User: The target is a colicin transporter from Morganellaceae.

Target sequence: MSTNGFTYNDIFDNSNVFFEKNGSSVMVLTSNAAIEVCQEATARNLWILGVDGGYWQNPGFKIDGNTSWSRKTKLFNENKLSENNQLAIENIVSDTADGYTAFLVTISD

Starting minibinder: MYFIRAKLKAEKRERAVEEAERLGAEVIKKDDQLLSVFIDDDDETPERATAVLEELGAQVALLEAER

In silico complex, binder last:
Amino acid sequence: MSTNGFTYNDIFDNSNVFFEKNGSSVMVLTSNAAIEVCQEATARNLWILGVDGGYWQNPGFKIDGNTSWSRKTKLFNENKLSENNQLAIENIVSDTADGYTAFLVTISD
Amino acid sequence: MYFIRAKLKAEKRERAVEEAERLGAEVIKKDDQLLSVFIDDDDETPERATAVLEELGAQVALLEAER
């Protein structure tokens, strides 16, 4: 299924296209690109709301719900944006080490 | 089985949860701007859930999933 002009025929390996094309929640990213998005989100004062991992099937992306990560309520309530986004990065790194090959990242407005 | 990840405005979240649950979706994660649900792929239900969430202004991903 194609949503917001994105198809699941492509996986993206850099963060520039993510921000240029509003890839939040819809763009399938490599591990490196997902980490870059989280780093750039912090630089832009944007929260990482969620990360979902899975397998790029070339084409197609199959999510594993066991990888799903969400913004930490405590960190949000304490306005600790950088810490929250760093935890998102650590989640991506850990899942990558476990063999997951692709990620969705959702950022705040 | 399908996974839906939707980014939406915080004021729409409660309504979005209500509509997703009416369609049988299992809401997994809570955040004021993010809805994450698993939904059965029976009977065009994933497409209907996507449409309802998009009517609420959400940016929606609908993806094959394993649990």
């Amino acid at each position: 299924m194609s949503t917001n002009g994105f198809t699941y025929n492509d996986i993206f390996d850099n963060s520039n296209v993510f921000f240029e094309k509003n890839g939040s929640s819809v763009m399938v990213l490599t591990s490196n690109a997902a980490i870059e998005v989280c780093q750039e989100a912090t630089a832009r004062n944007l929260w990482i709301l969620g990360v979902d991992g899975g397998y790029w099937q070339n084409p197609g992306f199959k999510i594993d719900g066991n990888t799903s990560w969400s913004r930490k309520t405590k960190l949000f309530n304490e306005n600790k944006l950088s810490e929250n986004n760093q935890l998102a990065i650590e989640n991506i790194v850990s899942d990558t080490a476990d063999g997951y090959t692709a990620f969705l990242v959702t950022i705040s407005d | 089985m399908y996974f839906i990840r939707a980014k939406l405005k915080a004021e729409k979240r409660e309504r979005a949860v209500e509509e997703a649950e009416r369609l049988g979706a299992e809401v997994i994660k809570k955040d004021d701007q993010l809805l994450s649900v698993f939904i059965d792929d029976d009977d065009e239900t994933p497409e209907r859930a996507t449409a309802v969430l998009e009517e609420l202004g959400a940016q929606v991903a609908l993806l094959e999933a394993e649990r």

All structures and changes in binding are computed predictions, unconfirmed by measurement. What does the binder edit E11→S do?

Expert: E11 lies in helix 1, and its contacts are unknown because the starting binder cannot be placed reliably on the target. Predicted binding is about the same. The mutant's placement is also uncertain, and the start remains the running best.

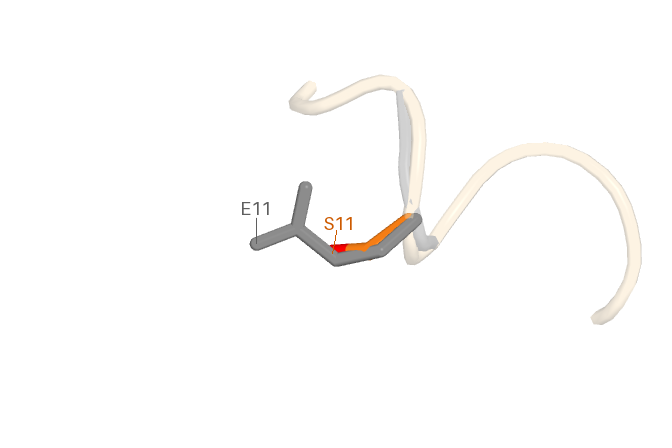
E11→S, with the old side chain gray and the new one orange; target residues, blue in close-ups, are too distant to appear here. Here and below, any dashes link polar atoms that lie close in one sampled model; the description keeps to bonds found in a majority of the models.

User: What about Q33→R with L62→W?

Expert: Binder Q33 is in a loop and L62 in strand 4, neither with known partners. Computed binding goes down, so both edits are dropped. Without a dependable model of the complex, the loss is unexplained.

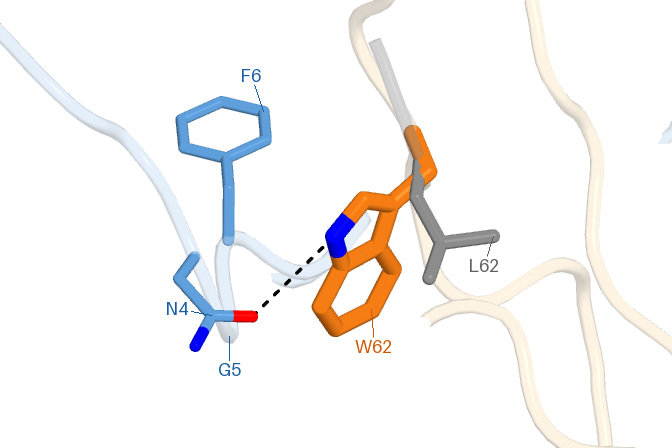
L62→W near target N4, G5 and F6, with the old binder overlaid on the new pose.

User: And D31→E with Q59→S?

Expert: These sit in binder strands 2 and 4, with no established contacts. The pair is predicted to be harmless, but brings no gain. The binding arrangement stays unresolved, and neither edit is kept.

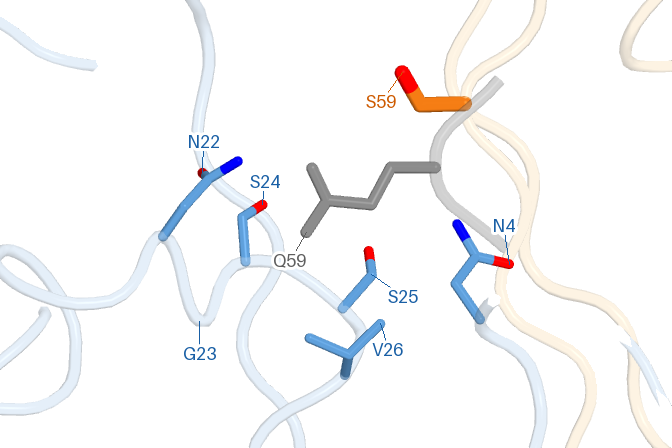
Q59→S beside target N4 and N22 through V26.

User: How does Q59→K with R67→K fare?

Expert: Neither Q59 nor R67, in the binder's terminal loop, has known contacts. Predicted affinity is essentially unchanged, so the start stays. In this mutant, K59 hydrogen-bonds to the backbone of target N22 and rests against target V26, while K67 finds no lasting partner. Modelled contacts alone evidently need not mean an improvement.

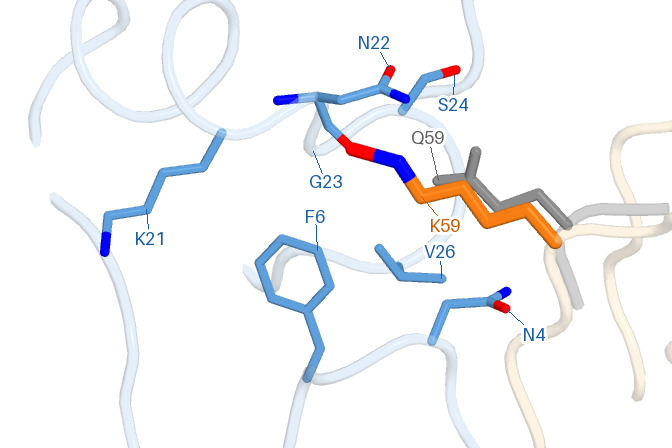
Q59→K among target residues including N22, S24 and V26.

User: What if Q59→N is paired with L63→S?

Expert: Both are in binder strand 4, with their original partners undetermined. Computed binding holds roughly level, and the edits are left behind. This mutant has no trustworthy placement to interpret.

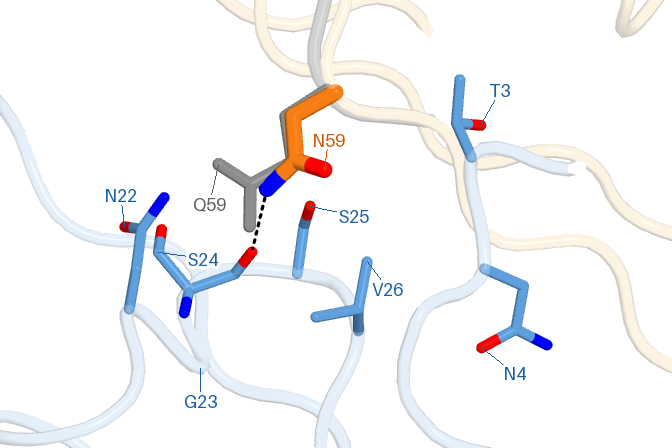
Q59→N with target T3, N4 and N22 through V26.

User: What does D31→W do alone?

Expert: It replaces a small acid in binder strand 2, whose contacts are unknown, with a large aromatic. The edit is computed to be neutral and is not kept. Where the tryptophan would settle is uncertain.

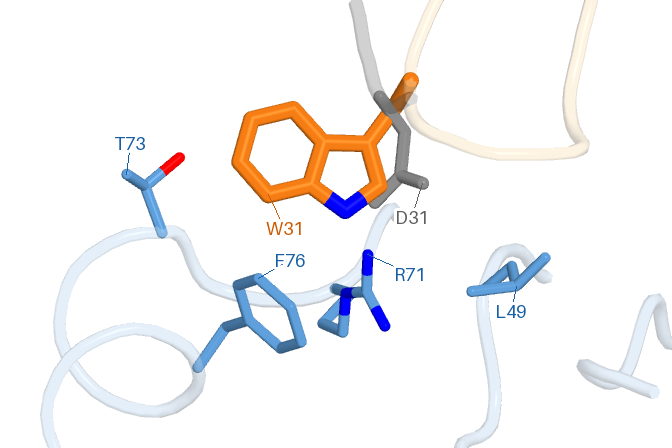
D31→W near target L49, R71, T73 and F76.

User: And the charge reversal E64→K?

Expert: E64 belongs to binder strand 4 and has no assignable partner in the start. Predicted binding hardly moves. The complex remains poorly defined, and the glutamate stays.

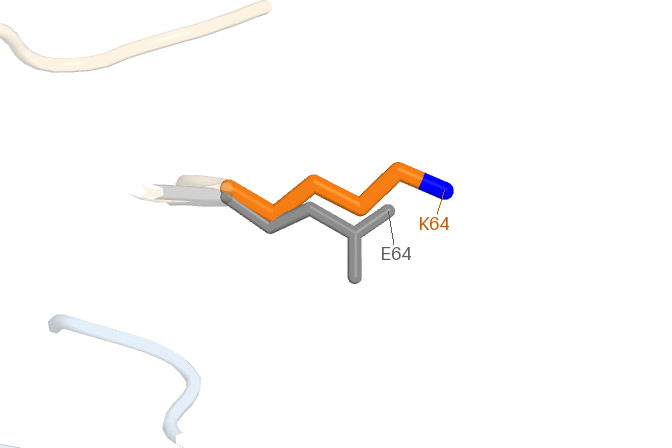
E64→K, with no target residue near enough to draw.

User: What happens with D32→T?

Expert: D32 is in a binder loop, its contacts likewise unknown. Predicted affinity is much the same. The threonine cannot be located reliably against the target, and the start is still the running best.

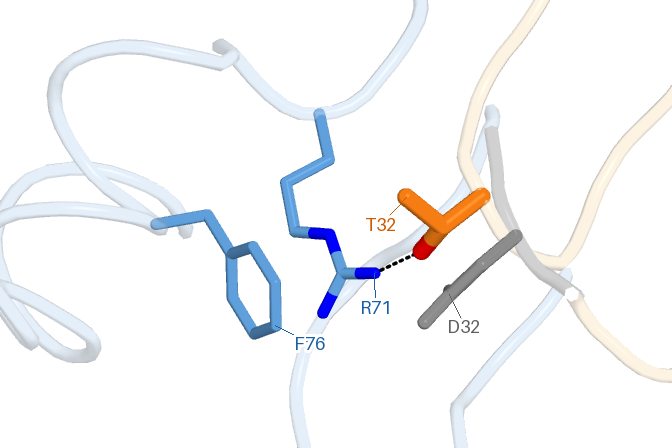
D32→T alongside target R71 and F76.

User: How about E47→R with Q59→E?

Expert: E47 is in binder helix 2 and Q59 in strand 4, both without known partners. Predicted binding is stronger, and this mutant becomes the running best. E59 hydrogen-bonds to target S24 and lies against S25 in the same loop, whereas R47 makes no persistent contact. Glutamate may suit the serine hydroxyl, since mutants with serine, lysine or asparagine at 59 gave no gain, but neither edit is tested alone.

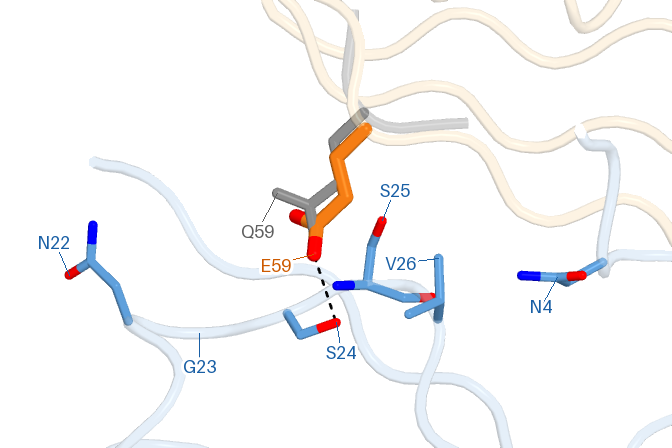
Q59→E beside target residues including S24, S25 and V26.

User: On that design, what does E66→L do?

Expert: E66, in binder strand 4, leans on target K62, forms backbone hydrogen bonds with target I63 and G65, and sits near the like-charged target D64. The edit is computed to be unfavorable and is dropped. L66 touches target Y55 and K62 and keeps the I63 bond, but loses the one to G65. That backbone pairing may matter more than relieving charge repulsion.

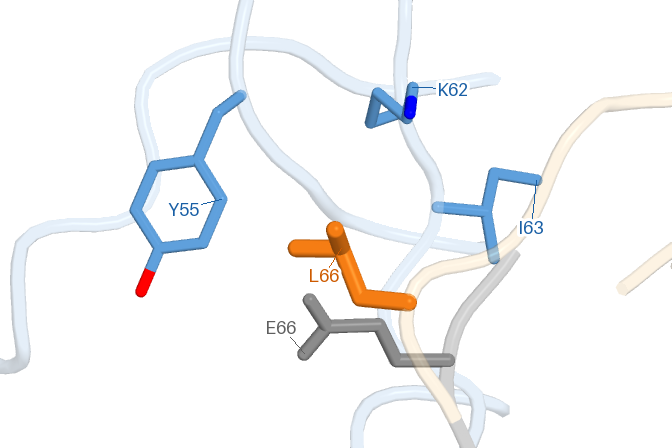
E66→L with target Y55, K62 and I63.

User: What about R5→K with Q33→S?

Expert: R5, in binder strand 1, forms a salt bridge with target D52, contacts target L104 and hydrogen-bonds to target T106. Loop residue Q33 only grazes target L49, S108 and D109. Predicted affinity is far lower, so both originals stay. The mutant no longer has a dependable placement. Lysine may lack the reach and branched hydrogen-bonding group of arginine, though Q33→S could contribute.

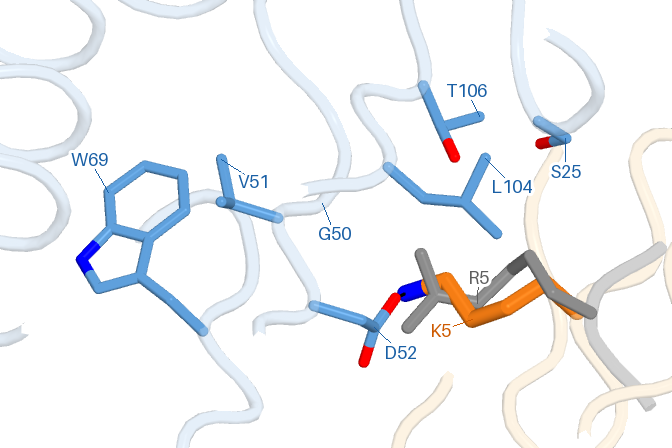
R5→K amid target residues including D52, L104 and T106.

User: And R15→E with D31→F?

Expert: R15, in binder helix 1, has no regular target contact, while D31 in strand 2 forms a salt bridge with target R71. Computed binding goes up sharply, making this the running best. F31 nestles against target L49, S70 and R71, and E15 stays unengaged. Binder D32 gains contact with target L49 and R71, and binder K29 replaces K30 against target S70.

The ring plausibly covers the leucine and the arginine's hydrocarbon stem. Still, R15→E may share the credit, and tryptophan at 31 did not help the starting design.

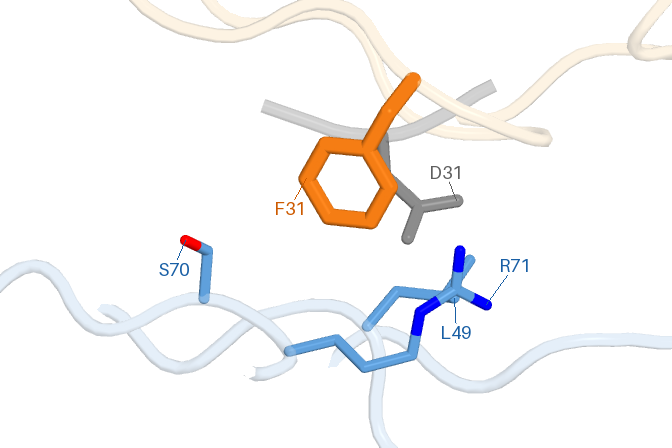
D31→F with target L49, S70 and R71.

User: What does K30→E do from there?

Expert: K30, in binder strand 2, now has no sustained target contact. The edit is predicted to be helpful and joins the running best. E30 has no steady partner either, but binder K29 takes over the salt bridge to target D52 from R5, which settles against target L104 and T106. Binder K29 and D32 lose their packing against target S70 and R71, respectively. The benefit therefore seems indirect, perhaps through repositioning the neighboring lysine.

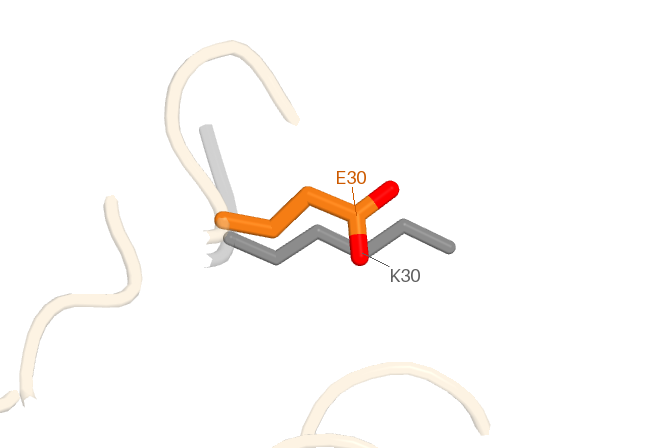
K30→E, with no target residue within drawing distance.

User: How does R5→E fare?

Expert: R5, in binder strand 1, lies across target L104 and T106 and hydrogen-bonds to the latter. Predicted binding is far weaker, and arginine stays. E5 hydrogen-bonds to target S25 and T106, but leaves target L104 and puts a negative charge near target D52. Repulsion and lost packing probably outweigh the new bond.

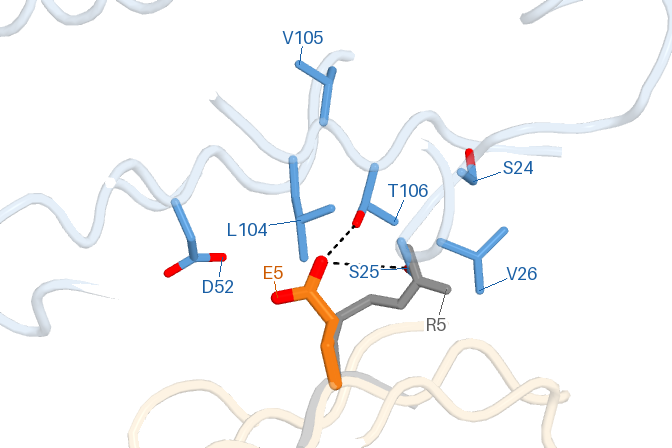
R5→E near target S25, D52, L104 and T106.

User: What about K29→R with L62→Q?

Expert: K29, in binder strand 2, bridges to target D52 and hydrogen-bonds to target S68 and the backbones of target V51 and W69. L62, in strand 4, both presses against target F6 and pairs with its backbone. Computed binding goes down steeply, and neither edit is kept. The mutant cannot be placed with confidence. Arginine may fit the lysine's site poorly, or glutamine may spoil a hydrophobic contact, but the two effects cannot be separated.

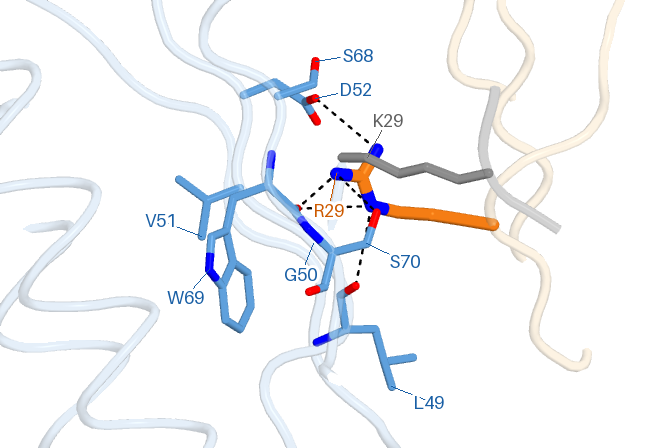
K29→R among target residues including V51, D52, S68 and W69.

User: And I28→V with L34→V?

Expert: I28, in binder strand 2, just brushes target S68, while L34 in strand 3 contacts target L49 and T106. The pair is predicted to be harmful and is discarded. V28 has no stable contact, and V34 reaches only L49. Binder R5 also loses its packing against target T106, although E59 regains a hydrogen bond to target S24. The shorter side chains likely leave the interface less well filled.

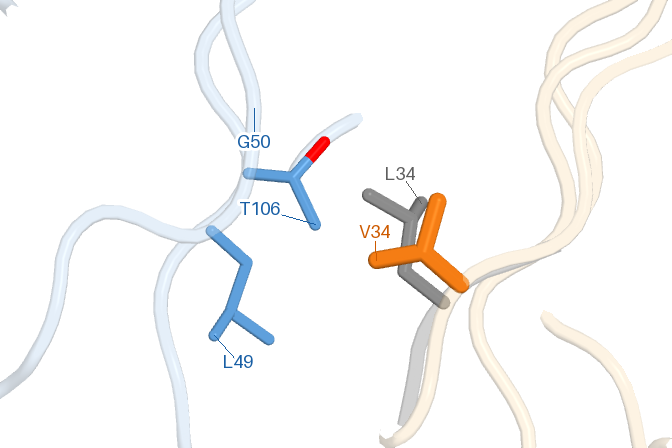
L34→V beside target L49, G50 and T106.

User: What happens with Y2→F and F3→L?

Expert: Both are in binder strand 1, where Y2 rests on target F6, and F3 on target D52 and I63. Predicted affinity is lower, so the running best stands. F2 loses its contact, and L3 keeps only I63. Binder R5 trades packing against target T106 for a salt bridge to target D52, while binder D32 and E59 gain contacts with target R71 and S24, respectively. Reduced aromatic packing may outweigh those gains, though neither edit is isolated.

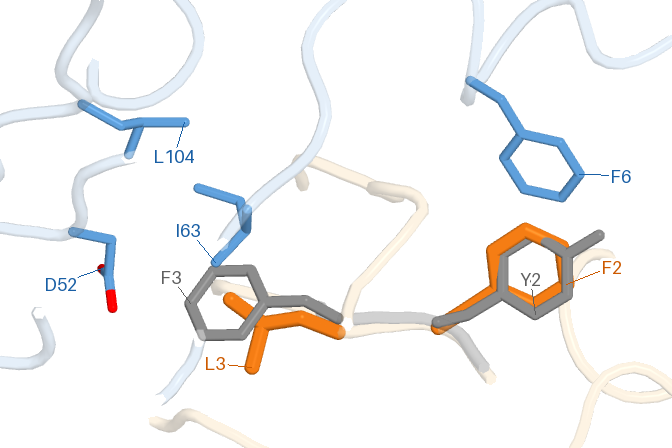
Y2→F and F3→L with target F6, D52, I63 and L104.

User: Which design is best overall?

Expert: It carries R15→E, K30→E, D31→F, E47→R and Q59→E. Its predicted binding is far stronger than the start's, and its interface is modelled with confidence.

Final sequence: MYFIRAKLKAEKREEAVEEAERLGAEVIKEFDQLLSVFIDDDDETPRRATAVLEELGAEVALLEAER

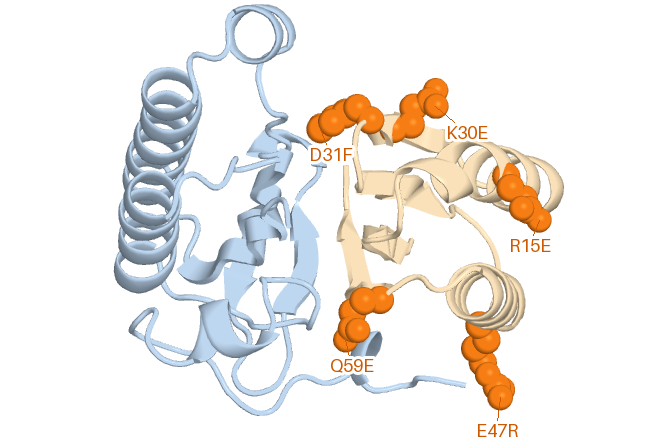
The whole final complex, with the target pale blue, the binder pale orange and side chains that differ from the start as orange spheres.

User: What does this target want from a binder?

Expert: The predictions favor a strand that pairs with the target's backbone: binder L62 with target F6, E64 with target I63, and E66 with target I63 and G65. Around it they favor aromatic or hydrophobic side chains, with binder Y2 and L62 on target F6, binder F3 on target I63, and binder L63 against target Y8, F61 and I63. Binder F31 and L34 cover a second patch at target L49.

They also favor well-placed charges: binder K29 at target D52, K7 at target D109, and D32 at target R71, with the long arginine at binder position 5 spanning target L104 and T106. Glutamate at binder position 30 appears to help indirectly. The case for glutamate at 59 is less certain, since its hydrogen bond does not persist in the final model.

The predictions disfavor an acid at binder position 5 and leucine at 66. On the evidence of paired edits only, they also discourage shrinking binder Y2, F3 or L34, replacing L62 with tryptophan or glutamine, and treating lysine and arginine as interchangeable at positions 5 and 29.